Shaping a minibinder against a Bifidobacterium DUF3168 protein

The starting design was a helical minibinder of 71 residues, and the predictions gave it no settled way of sitting on its target, a DUF3168 domain-containing protein from Bifidobacterium. Every gain, loss and unchanged result described here was a computed estimate rather than a measurement, as was every structure.

The target sequence was: MLSIETTLVQFLNRQPELTGIPVSTDVPPQRPERFVTVERVGGDETPFTDHPMLAIQCWGTSRMQASFLAQRVKTLLERATRIPAVARVRIESTLNDPLDEHTPRYQITAELTVHKHM

The binder began as: SAADEFIDRLYEKEQEVVAEGPENYEGAIKAMLAVLKKFAEEEIEDEEEREKKWKWALLIARSIKEYFAAQ

Here is the predicted structure of the unmutated complex.
């Protein structure tokens, strides 16, 4: 059973709107000019469902490029309910979150509702 | 949205069914599904979303039944 992080990474990597923009759980050792990372940062669970809180970070060469990437990724996250185990995606926030003054990045915080045994 | 609210209501009902325990869960599941079906038919206008949410409720109902049957 794949983690929700891996599942979402695979889903996003299949989207044609992200051609040439890799999605991963870890920051690649050689950073592309634009890329997306997915990390679980919290969430509750019941015996049957999981409610992961995900930080989805959109990295670019400028603040504007990171922001445009984040807008695109948000649209694609609405498609994630096409994944059988995913019942709902709720976007909690989108914010400018640079790693440092030279590393532009936007963060989407999303809560998913996921079936635990799929 | 109504589809989002359906998921919140399913979560609340799921907890109520589990609380009924091994002797009463089947009746509680039926009551849960009846309430959720009515809500879906009345409030979720988009047929595709309604069908997806209903399938999710049936999946949860099956999981609860299997959980208690294994006890």
């Amino acid at each position: 059973m794949l983690s929700i992080e891996t599942t979402l990474v695979q889903f996003l990597n299949r989207q044609p709107e992200l051609t040439g923009i890799p999605v991963s759980t870890d920051v690649p050792p050689q950073r592309p000019e634009r890329f997306v990372t997915v990390e679980r940062v919290g969430g509750d669970e019941t015996p049957f469902t999981d409610h992961p809180m995900l930080a989805i970070q959109c990295w670019g060469t400028s603040r504007m490029q990171a922001s445009f990437l984040a807008q695109r990724v948000k649209t694609l996250l609405e498609r994630a309910t096409r994944i059988p185990a995913v019942a709902r995606v709720r976007i909690e926030s989108t914010l400018n979150d640079p790693l440092d003054e030279h590393t532009p990045r936007y963060q989407i915080t999303a809560e998913l509702t996921v079936h635990k045994h799929m | 949205s109504a589809a989002d609210e359906f998921i919140d209501r399913l979560y609340e009902k799921e907890q109520e069914v589990v609380a009924e325990g091994p002797e009463n869960y089947e009746g509680a599941i039926k009551a849960m599904l009846a309430v959720l079906k009515k809500f879906a038919e009345e409030e979720i206008e988009d047929e595709e979303e309604r069908e997806k949410k209903w399938k999710w409720a049936l999946l949860i109902a099956r999981s609860i039944k299997e959980y208690f049957a294994a006890q």

The first candidate, I7K/W56S, ranked worse than the start. It replaced hydrophobic side chains in the binder's first and third helices with a charged one and a small polar one. Neither design could be placed reliably on the target, so no contact explained the decline.

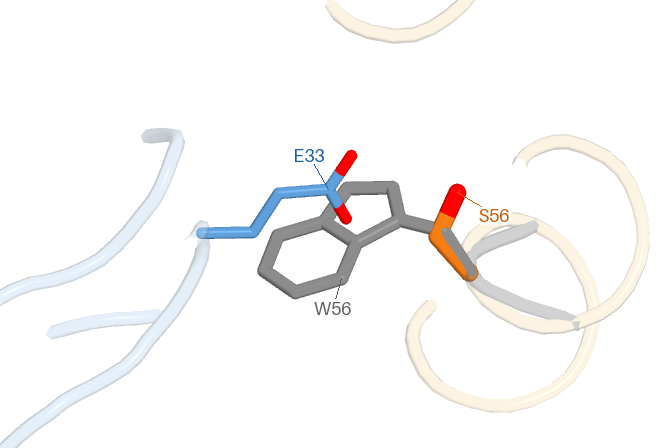
W56S is shown with target E33 and the old binder laid onto the new pose, with the old side chain gray, the new one orange and the target blue. In every panel, a dashed line is a polar contact in that particular model; the text counts only contacts that most of the models share.

E14I/I64L also ranked lower than the start. It removed a negative charge from the first helix and shifted the branch point of a hydrophobic side chain in the third. The binder's position stayed uncertain, as did the cause.

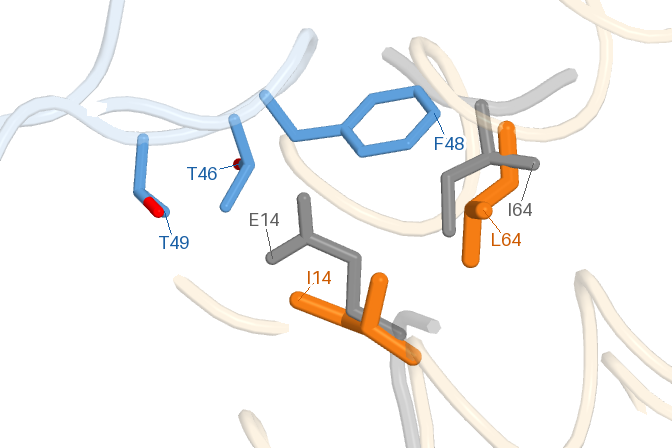
E14I and I64L are shown with target T46, F48 and T49.

L59E/I64L was predicted to be damaging. Here the same leucine at 64 came with a new acid in the third helix, and again there was no dependable interface to interpret. The starting design remained the running best.

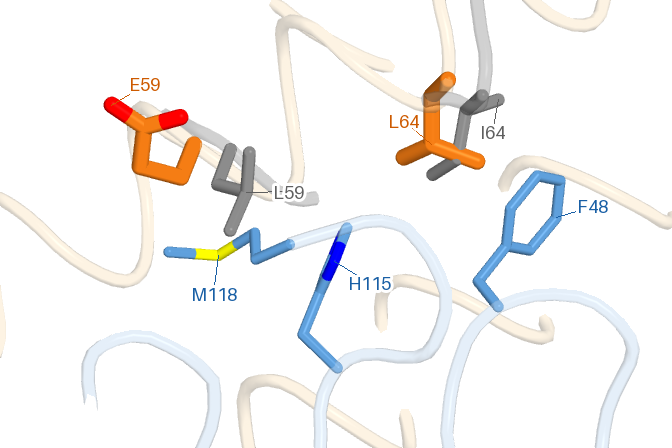
L59E and I64L appear with target F48, H115 and M118.

W56F/S63D ranked better than the start and became the running best. The binder now took up a well-defined position, with both new residues facing the target from the third helix. F56 lay against target T49, A87, T113, V114 and H115, a patch formed by strands. D63 rested on the target's loop residue F48 and hydrogen-bonded to its H115.

A phenyl ring may have fitted that patch more easily than the larger indole, and a carboxylate is a natural hydrogen-bond partner for histidine. Because the substitutions arrived together, neither could claim the improvement alone.

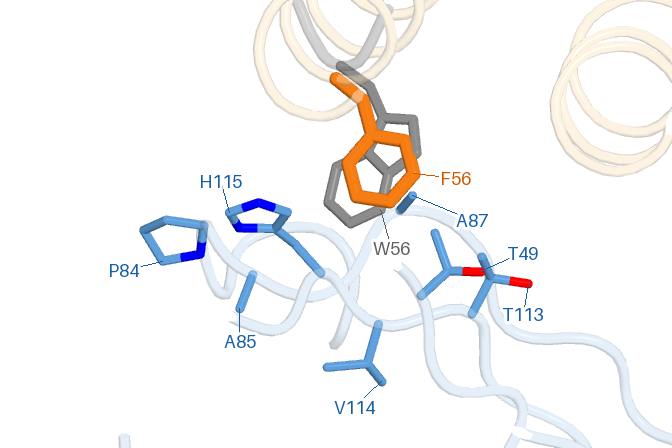
W56F is shown with target residues including T49, A87, T113, V114 and H115.

Against this new running best, D8Y/D63L ranked far worse. Binder D8, in the first helix, had formed salt bridges with target R88 and R90, while D63 had held the hydrogen bond to target H115. Tyrosine lacks the charge, and a leucine side chain cannot hydrogen-bond. Either loss might have been why the binder no longer settled into place.

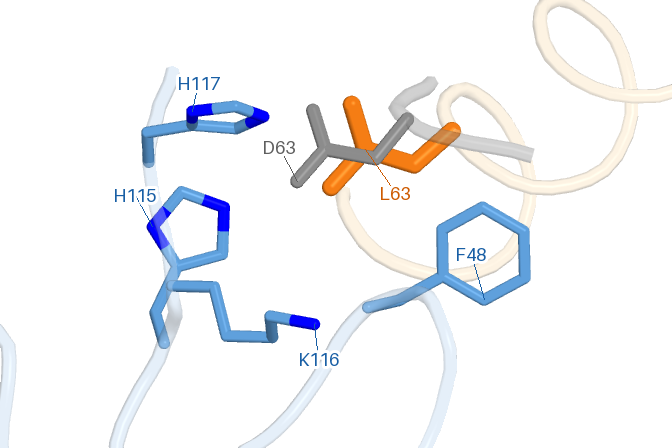
D63L appears with target F48, H115, K116 and H117.

D4R/D63T ranked much lower too, leaving the interface unresolved. Binder D4 had leaned on target R88 and made a backbone hydrogen bond with it, so an arginine there may have brought like charges together. At 63, threonine could still hydrogen-bond in principle, but it had neither the charge nor the shape of aspartate.

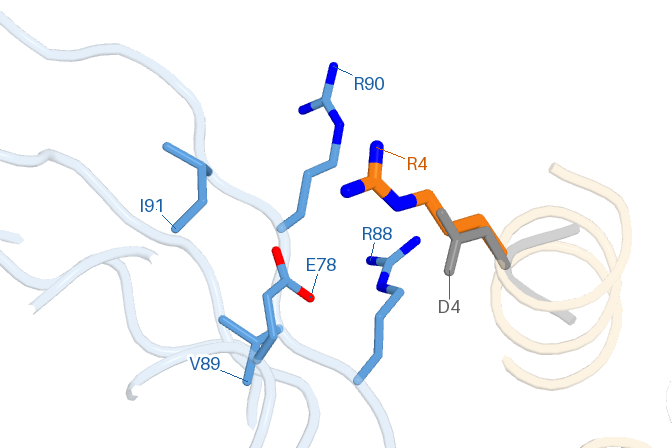
D4R is shown with target E78, R88, V89, R90 and I91.

E14K/Y67F ranked about level with the running best and was not kept. Binder E14 had hydrogen-bonded to target T46 and touched both T46 and F48. The lysine hydrogen-bonded to target T46, T49 and the backbone of P47, and lay against that proline. At binder position 67, phenylalanine met target F48 as tyrosine had. Elsewhere, binder K52 gained contact with target T81 and lost a hydrogen bond to the backbone of target V86. The rearranged polar contacts brought no net advantage.

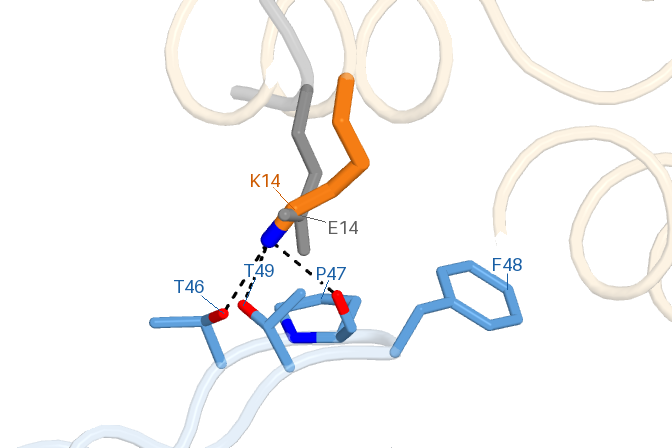
E14K appears with target T46, P47, F48 and T49.

I7L/Y67L ranked far higher, and both leucines were carried forward. Binder I7 had touched target R88 and T113, whereas L7 touched only R88. Binder Y67 had rested against target F48, which L67 merely grazed. Binder K52 gained packing with target T81, but D4 lost its backbone hydrogen bond with target R88, and D8 lost its salt bridges to target R88 and R90.

These contacts, mostly losses, did not explain so large a gain. Leucine favors helices more than isoleucine or tyrosine does, which might have helped. The result did show that a design could rank well without the D8 salt bridges.

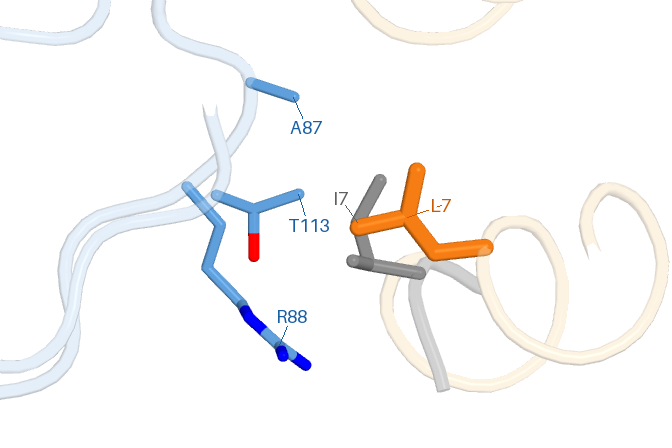
I7L is shown with target A87, R88 and T113.

E14Y/K52M was predicted to be severely damaging to the updated running best. From the third helix, binder K52 had hydrogen-bonded to the target backbone at T81, I83, P84 and V86, where a helix gives way to a loop. Methionine has a similar length but no amino group to offer those carbonyls. Tyrosine, meanwhile, added bulk where binder E14 had lain against target F48. No clear binding position survived, and either change could have been responsible.

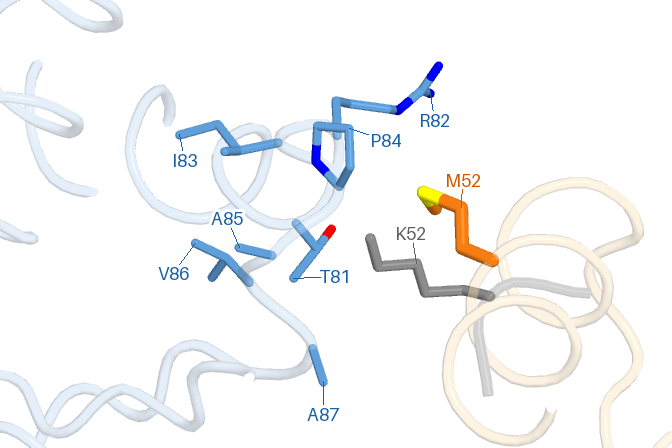
K52M appears with the target stretch from T81 to A87.

K52R/D63I also ranked far below the running best and could not be reliably placed. Arginine kept the positive charge, but its broad, flat end may have fitted the target backbone differently from lysine's compact tip. Isoleucine removed the carboxylate of binder D63, which had been hydrogen-bonded to target H115 while lying among target F48, H115 and H117.

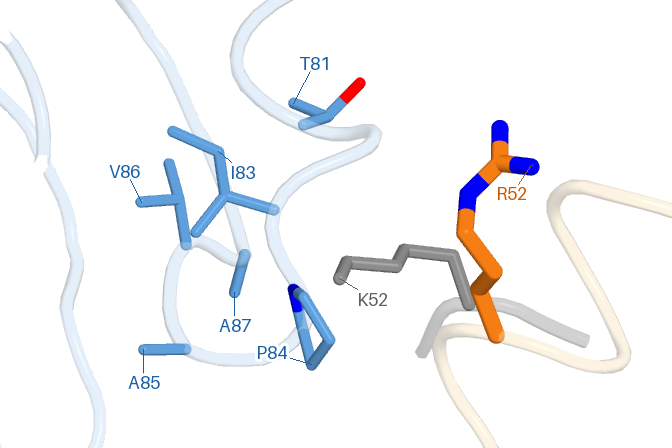
K52R is shown with target T81, I83, P84, A85, V86 and A87.

I29F/K52V was predicted to be advantageous and became the running best. Binder position 29, in the second helix, had no consistent contact with the target before or after. V52 gave up lysine's hydrogen bonds to the target backbone and sat against target T81 and A87. Binder E48 gained a salt bridge to target R82, and F56 picked up packing with target T49, as seen when it was first introduced. Binder D63 lost touch with target H117.

The lysine's hydrogen bonds were therefore dispensable in this setting. A compact valine may have let the helix seat itself in a way that the longer methionine and arginine did not, though F29 could also have helped from within the binder.

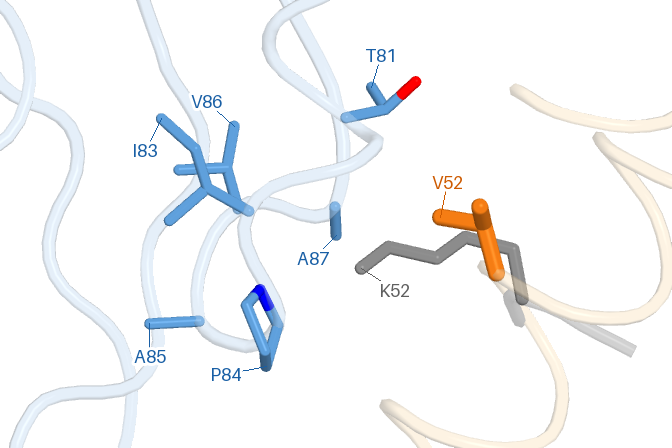
K52V appears with target T81, I83, P84, A85, V86 and A87.

V18L/F56L ranked far worse than that design, with no dependable placement. Binder V18 had only brushed target F48, whereas F56 had covered the strand patch around target A87 and T113. Leucine preserved hydrophobicity but not the broad aromatic face, a plausible cause of the drop, although extra bulk at 18 could not be excluded.

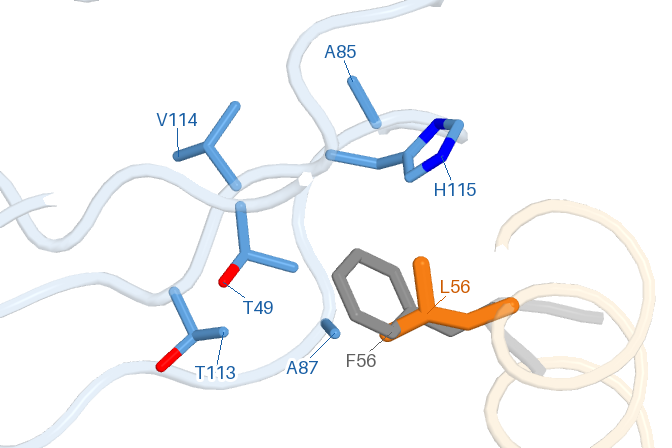
F56L is shown with target T49, A85, A87, T113, V114 and H115.

With L7F/L59K, the design ranked much lower and its position became uncertain. Binder L7 had packed against target R88, and L59 against target H115. A rigid ring may have crowded the arginine, while lysine put a charge where a nonpolar side chain had met the histidine.

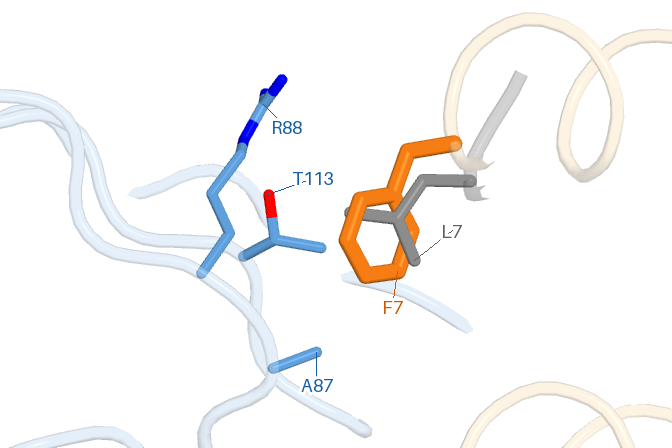
L7F appears with target A87, R88 and T113.

F56E/L67E was predicted to be highly damaging, and no clear interface emerged. Acids replaced both the ring on the target's strands and the leucine at the edge of target F48. Burying a carboxylate without a good partner is costly, which probably mattered more at the extensively packed position 56.

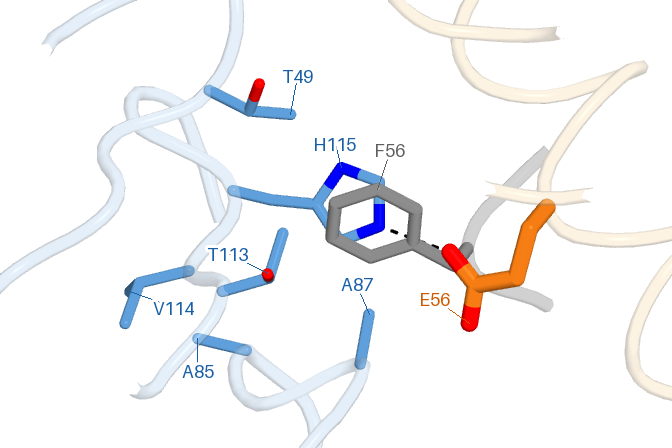
F56E is shown with target T49, A85, A87, T113, V114 and H115.

D4L/L59Y ranked far lower as well. In the running best, binder D4 formed a salt bridge with target R88, which leucine could not reproduce. Tyrosine may also have been too large for the place L59 occupied beside target H115. With the binder's position in doubt, the two effects could not be separated.

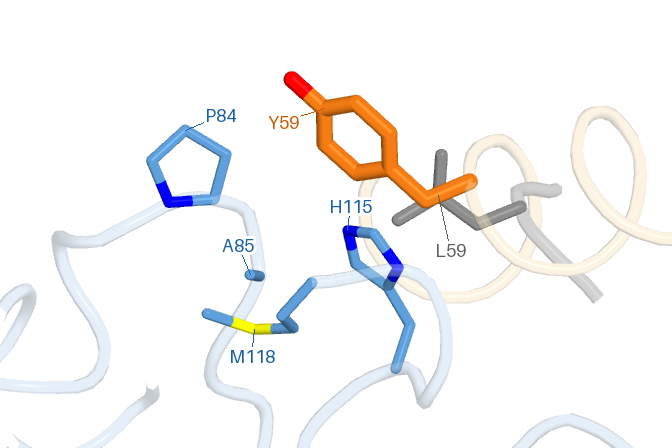
L59Y appears with target P84, A85, H115 and M118.

F56I/D63H ranked much worse and lost the defined interface. Both original residues had touched target H115, F56 through packing and D63 through a hydrogen bond as well. A branched aliphatic group in place of the ring, and an imidazole in place of the acid, probably disturbed the fit around that histidine.

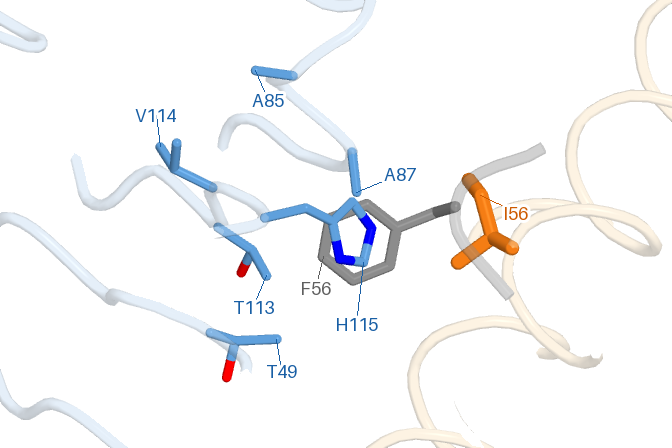
F56I is shown with target T49, A85, A87, T113, V114 and H115.

F56W/L59R fell far below the running best in rank. It restored the starting tryptophan where F56 had covered the strands, and put a long, charged side chain where L59 had met target H115. As at the start, the binder found no settled position. That was consistent with indole being too bulky, but the arginine prevented a clean test.

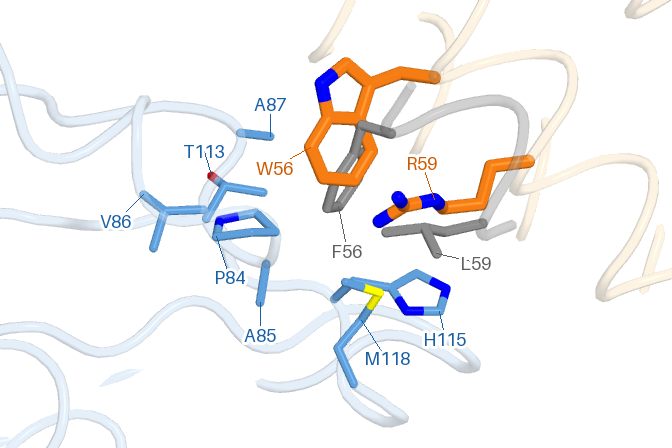
F56W and L59R appear with target residues including A85, A87, T113, H115 and M118.

F56N/D63H was predicted to be strongly damaging, again without a reliable placement. Small, polar asparagine offered little of the surface that F56 had laid on the target's strands, and histidine once more displaced the aspartate that had bonded to target H115. Either could have accounted for the result.

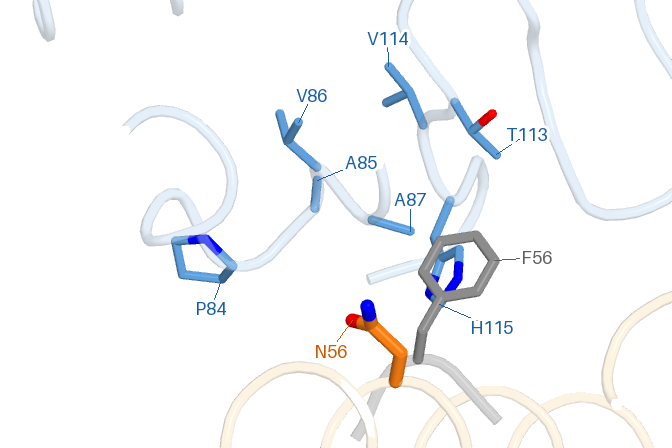
F56N is shown with target residues including A85, A87, T113, V114 and H115.

The best design overall was thus I7L/I29F/K52V/W56F/S63D/Y67L, which ranked far better than the start and had a confidently predicted interface. Its sequence was: SAADEFLDRLYEKEQEVVAEGPENYEGAFKAMLAVLKKFAEEEIEDEEEREVKWKFALLIARDIKELFAAQ

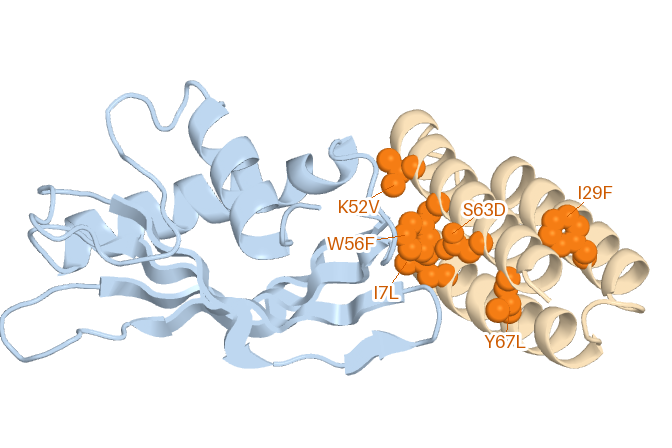
The whole final complex is shown with the target pale blue, the binder pale orange and the side chains that differ from the start as orange spheres.

What the predictions favored against this target was a helix laid across its strands and neighboring loops. At the center, binder position 56 was best filled by phenylalanine, against target T49, A87, T113, V114 and H115. Leucine at binder position 59 and a hydrogen-bonding aspartate at 63 also met target H115, while binder E14, I60, D63 and I64 gathered around target F48. Earlier in the third helix, a compact valine at 52, adopted together with F29, met target T81 and A87. Binder K53 hydrogen-bonded to the backbone of target A87.

Around that center, the favored design paired binder acids with target arginines, D4 with R88 and E48 with R82, and rested binder Y11 on target T46. Leucines at binder positions 7 and 67 were favored as a pair, despite their modest contacts.

The predictions argued against replacing F56 with a larger, aliphatic or polar side chain, giving up the aspartates at 4 and 63, putting charge or an aromatic ring at 59, and using methionine or arginine at 52. Each of these cautions came from paired substitutions, so those seen repeatedly, at 56, 59 and 63, carried the most weight. Hydrogen bonds and salt bridges alone were a poor guide, since designs that gave some up could still rank higher.